User: The target is a DNA-binding protein from Streptomyces: MSIGTDAYRHWQGKAVRRPGDVTATTPLDWQVEKYREAERRLTLRHLPSAATGPTGRATAADALTQLALSESVRRTVLRRRGGTVHAALELGATWSEVAAALDCSPDEARAALRSYAEEQRQRHEDDLRVGQNPTGLSPGQYRSALALVDLADHERTPGTEQGPGA

The starting minibinder is: MSSVAKLFARRLAEVLEIEEEDAKEIAEDVIEDSGGILAEAFKRAEGETSYALDLLFDRFMRYVRPYLDRKIEEEER

Where do they meet?

Advisor: Mainly along the binder's first and fourth helices, which cover the target's N-terminal helix and its Pro27 and Trp30, reaching toward Thr84 and the loop around Thr135. All structures and binding effects here are model predictions, not measurements.

User: The first variant swaps binder Arg10 to Pro, Val15 to Arg and Tyr51 to Glu. Arg10 grazes target Gln132, Val15 rests on Pro27 and Trp30, and Tyr51 on Gly83 and Thr84. How does binding compare with the start?

Advisor: It is predicted to fall far short, with no reliable placement. Proline may disrupt the helix, and charges may suit the packing sites poorly, but these effects can't be separated.

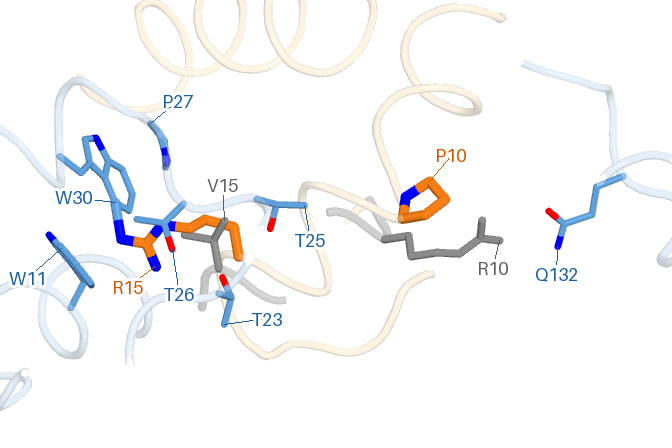
Val15 to Arg and Arg10 to Pro near target Pro27, Trp30 and Gln132, with old side chains gray, new ones orange and target residues blue. Only one of the repeated predictions is pictured each time, with dashes for its possible hydrogen bonds; a bond that most other predictions lack is treated as absent in the text.

User: Leu68, in the fourth helix, touches target Gly4 and Tyr8. Should Leu68 to Phe go into affinity maturation?

Advisor: Yes; it is predicted to boost binding and becomes the running best. Phe68 also reaches Thr5, its broad ring probably filling the space over the tiny glycine.

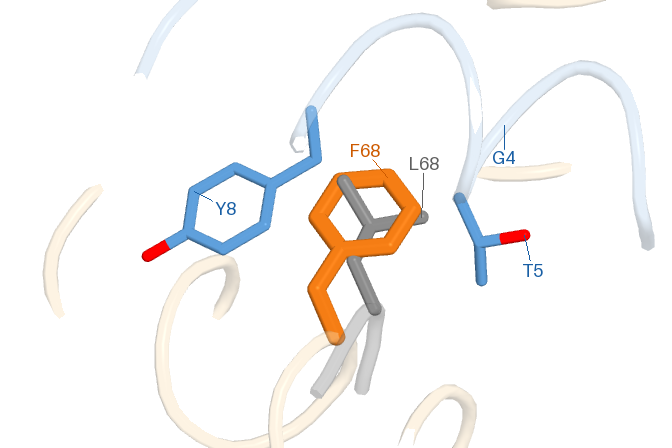
Leu68 to Phe beside target Gly4, Thr5 and Tyr8.

User: One turn along, Ile72 contacts target Thr5, Tyr8 and Arg9. Is Ile72 to Gln an upgrade or a downgrade?

Advisor: A large predicted downgrade. Gln72 keeps only Arg9, and Phe68 loses Thr5. A polar amide seems a poor substitute for isoleucine's hydrophobic bulk.

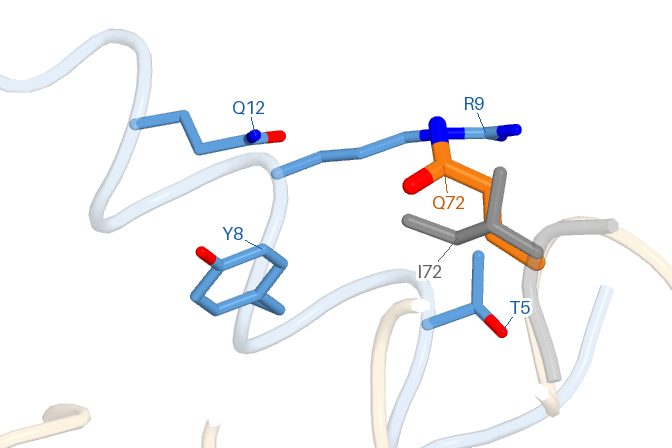
Ile72 to Gln beside target Thr5, Tyr8 and Arg9.

User: Now Ile18 to Met, Thr49 to Asp and Ser50 to Asp. Loop residue Ile18 brushes target Ile3 and Ala7; Thr49 brushes Tyr116, Gly136 and Leu137. Ser50 hydrogen-bonds to Gln120, Arg123, Thr135 and Gly136. How does this measure up?

Advisor: It exceeds the running best in predicted binding and replaces it. Met18 settles on Ala7, Asp49 hydrogen-bonds to Tyr116, and Asp50 forms a salt bridge with Arg123 while still bonding to Gln120. Charge pairing plausibly helps, though the credit belongs to the trio.

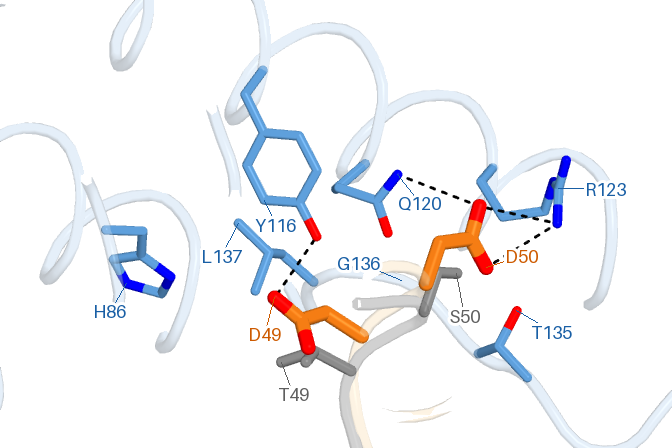
Ser50 to Asp and Thr49 to Asp near target Tyr116, Gln120 and Arg123.

User: Should Asp50 to Ser, Phe57 to Ile and Ile72 to Val go forward? Asp50 holds target Gln120 and Arg123, Phe57 lies on Thr25 and Pro27, and Ile72 spans Thr5, Tyr8 and Arg9.

Advisor: No; they are expected to undermine binding severely. Ser50 bonds only to Gly136's backbone, Ile57 has no stable partner, and Val72 misses Tyr8. Any of these losses could matter.

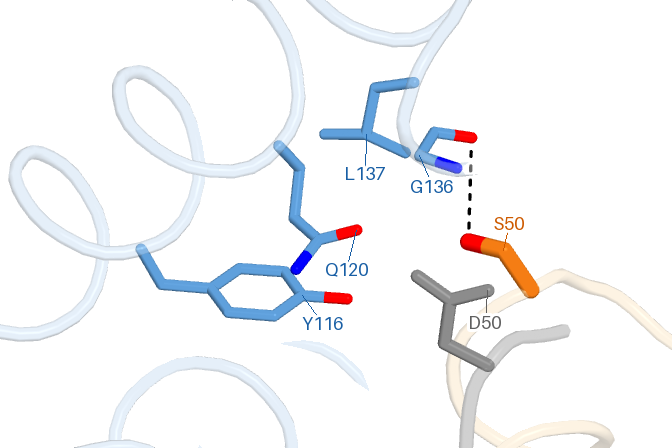
Asp50 to Ser near target Gln120 and Gly136, with the old binder laid onto the new pose.

User: Upgrade or downgrade: Leu16 to Phe, Tyr63 to His and Phe68 to Leu? Leu16 nestles against target Tyr8, Trp11 and Trp30, Tyr63 has no steady partner, and Phe68 covers Gly4, Thr5 and Tyr8.

Advisor: A predicted downgrade. Phe16 adds Ala7 and His63 stays uninvolved, but Leu68 gives up Thr5. Undoing the earlier Phe68 gain probably contributes.

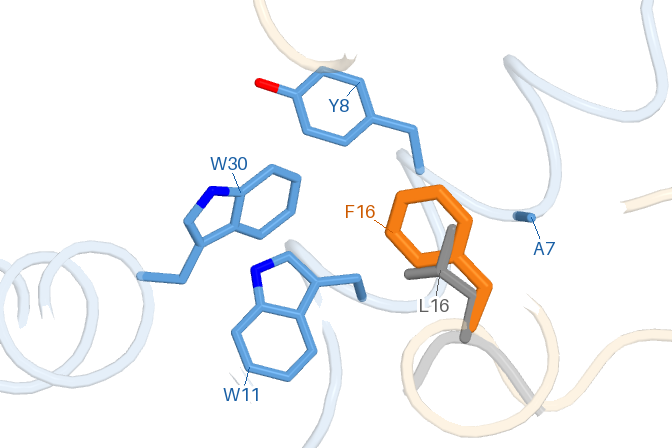
Leu16 to Phe among target Ala7, Tyr8, Trp11 and Trp30.

User: Tyr51, early in the fourth helix, lies on target Gly83 and Thr84, its backbone bonding to Tyr116. Does Tyr51 to Trp retain, exceed or fall short of the running best's binding?

Advisor: It retains it in the prediction, so Tyr51 stays. The larger ring extends to Arg80 and Ala87 and hydrogen-bonds to Thr84, yet the added contact brings no clear gain.

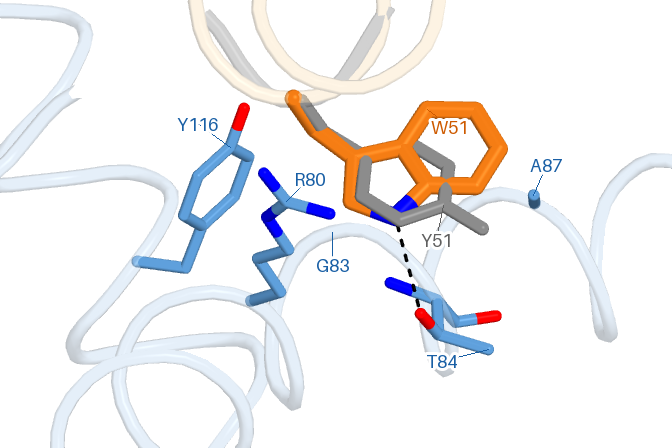
Tyr51 to Trp near target Arg80, Gly83, Thr84 and Ala87.

User: Asp58 touches target Pro27 and forms a salt bridge with Arg80. Is Asp58 to Ser worth including?

Advisor: Optional; predicted binding is about unchanged. Ser58 hardly reaches either, but binder Asp54 picks up target Arg79 and Arg80, perhaps compensating.

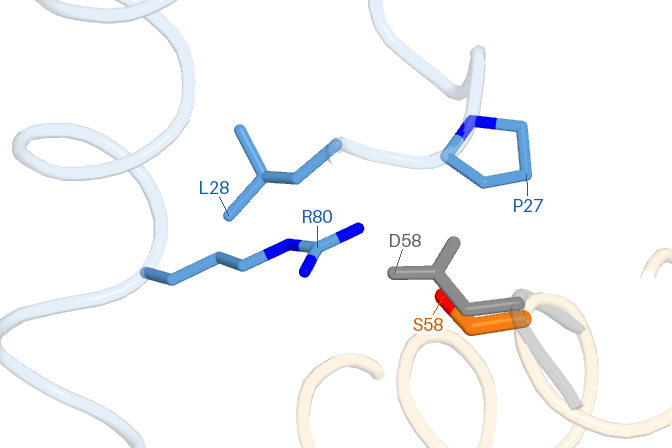
Asp58 to Ser near target Pro27 and Arg80.

User: Take Glu48 to Gln, Arg65 to His and Glu75 to Asn. Glu48 bonds backbone to backbone with target Gly136, Arg65 leans on Trp30, and Glu75 engages Met1, Ser2, Thr5 and Arg9. Up or down?

Advisor: Neither; a predicted sideways move. Gln48 keeps the backbone bond, His65 hydrogen-bonds to Tyr8, Trp30 and Glu33, and Asn75 largely lets go. Gains may offset losses, or neither may matter much.

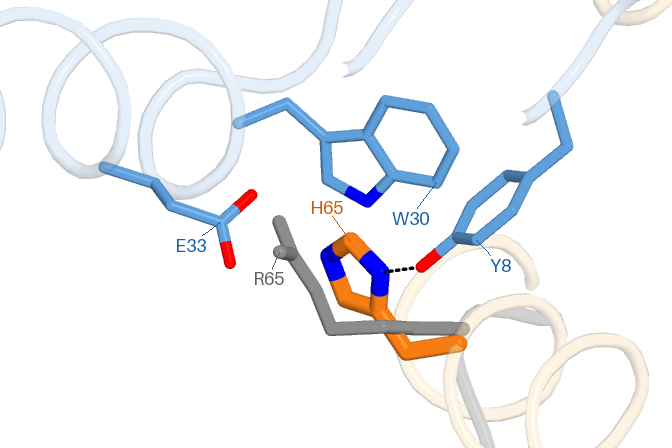
Arg65 to His beside target Tyr8, Trp30 and Glu33.

User: With Arg65 still on target Trp30, how does Arg65 to Asn compare?

Advisor: Modelled binding holds level. Asn65 stays against Trp30 and hydrogen-bonds to it and Tyr8, suggesting the positive charge is dispensable.

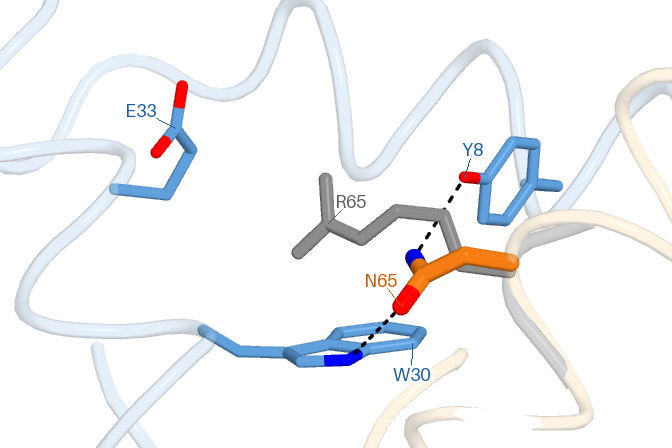
Arg65 to Asn beside target Tyr8, Trp30 and Glu33.

User: Glu17, in a binder loop, forms a salt bridge with target Lys14. Should Glu17 to Ile be adopted?

Advisor: It's optional, as binding appears unaffected in the model. Ile17 only skims Lys14; the bridge may be worth little because water competes for both charges.

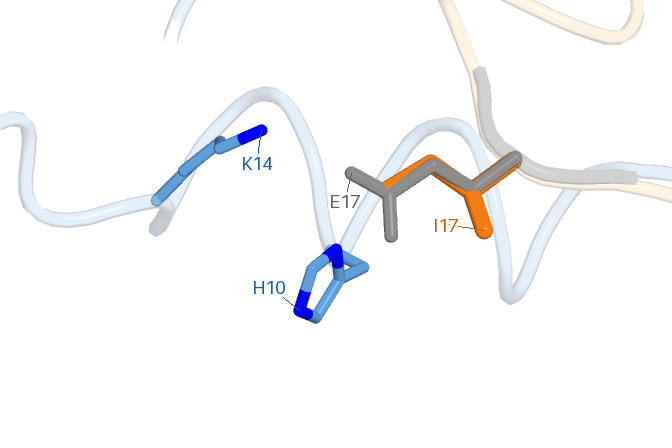
Glu17 to Ile near target His10 and Lys14.

User: Arg62, midway along the fourth helix, pairs with target Asp29. Is Arg62 to Lys a step up or down?

Advisor: Sideways, by prediction. Lysine keeps the salt bridge, so either positive side chain seems to serve.

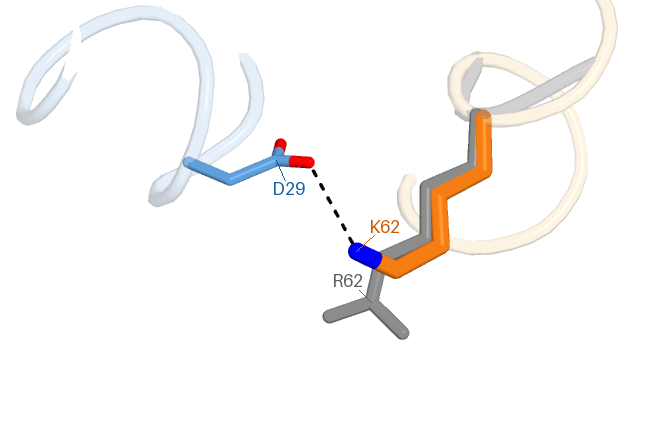
Arg62 to Lys beside target Asp29.

User: Back at the bridge to target Lys14, how does Glu17 to Gln fare?

Advisor: It matches the running best in predicted binding. Neutral Gln17 just grazes His10 and Lys14, again suggesting the bridge adds little.

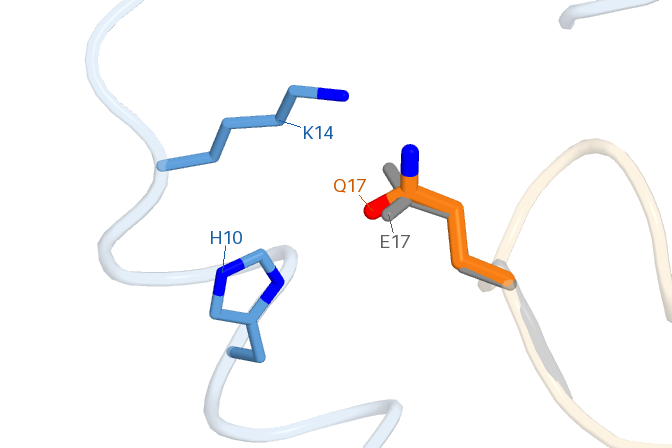
Glu17 to Gln near target His10 and Lys14.

User: Should Arg65 to Lys go in, at that contact with target Trp30?

Advisor: Optional; expected binding barely moves. Lys65 only brushes Tyr8, Trp30 and Glu33. Binder Val64 meets Trp30 in every variant at 65, possibly cushioning the change.

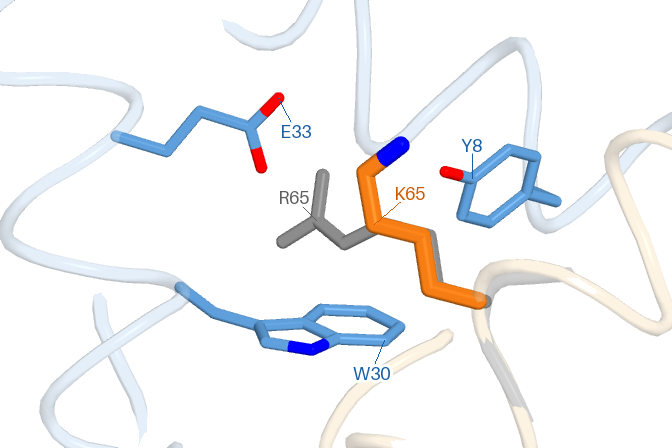
Arg65 to Lys beside target Tyr8, Trp30 and Glu33.

User: Upgrade or downgrade: Glu25 to Arg, Leu53 to Ser and Phe57 to Met? Glu25, in the second helix, touches target Ile3, Leu53 touches Thr135, and Phe57 covers Thr25 and Pro27.

Advisor: A steep predicted downgrade. None of the new residues holds a lasting contact. Lost packing is the likely cause, though no single swap can be blamed.

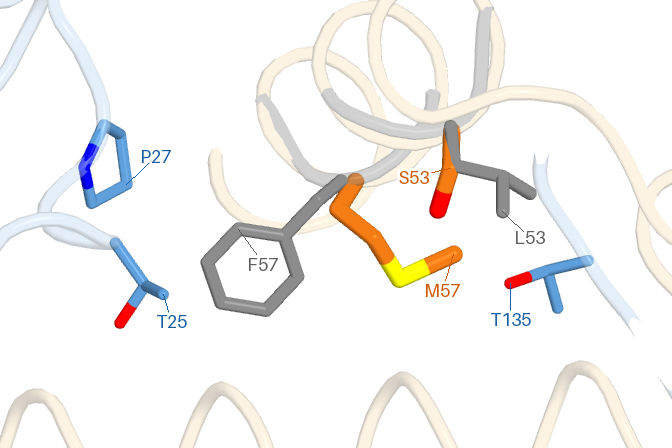
Phe57 to Met and Leu53 to Ser near target Thr25, Pro27 and Thr135.

User: Which design is best overall?

Advisor: The one combining Leu68 to Phe, Ile18 to Met, Thr49 to Asp and Ser50 to Asp, confidently placed and predicted to bind far better than the start: MSSVAKLFARRLAEVLEMEEEDAKEIAEDVIEDSGGILAEAFKRAEGEDDYALDLLFDRFMRYVRPYFDRKIEEEER

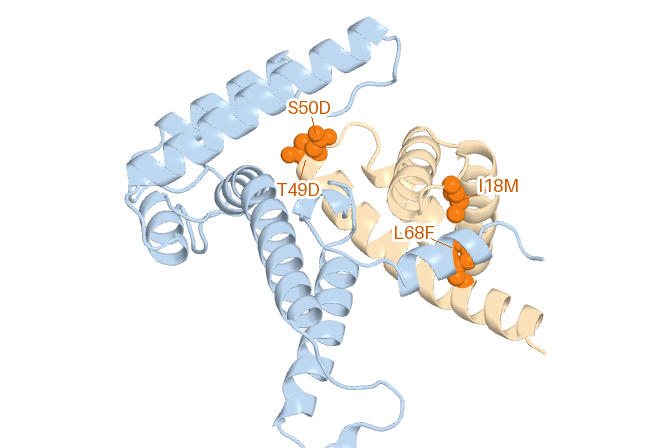
The final complex, with the target pale blue, the binder pale orange and changed side chains as orange spheres.

User: So what does this target want?

Advisor: The predictions favor hydrophobic packing on its N-terminal helix, with an aromatic ring at binder position 68 and isoleucine at 72. Evidence from combined swaps also supports Met18 on target Ala7, aspartates at 49 and 50 facing target Tyr116 and Arg123, and keeping binder Val15, Leu53 and Phe57. Either tested aromatic suits position 51, either positive residue suits 62, and positions 17, 58 and 65 tolerate the swaps tried.

The predictions argue against glutamine at 72 or a return to leucine at 68. Less certainly, they discourage losing the ring at 57, proline in the first helix, and charges at 15 or 51.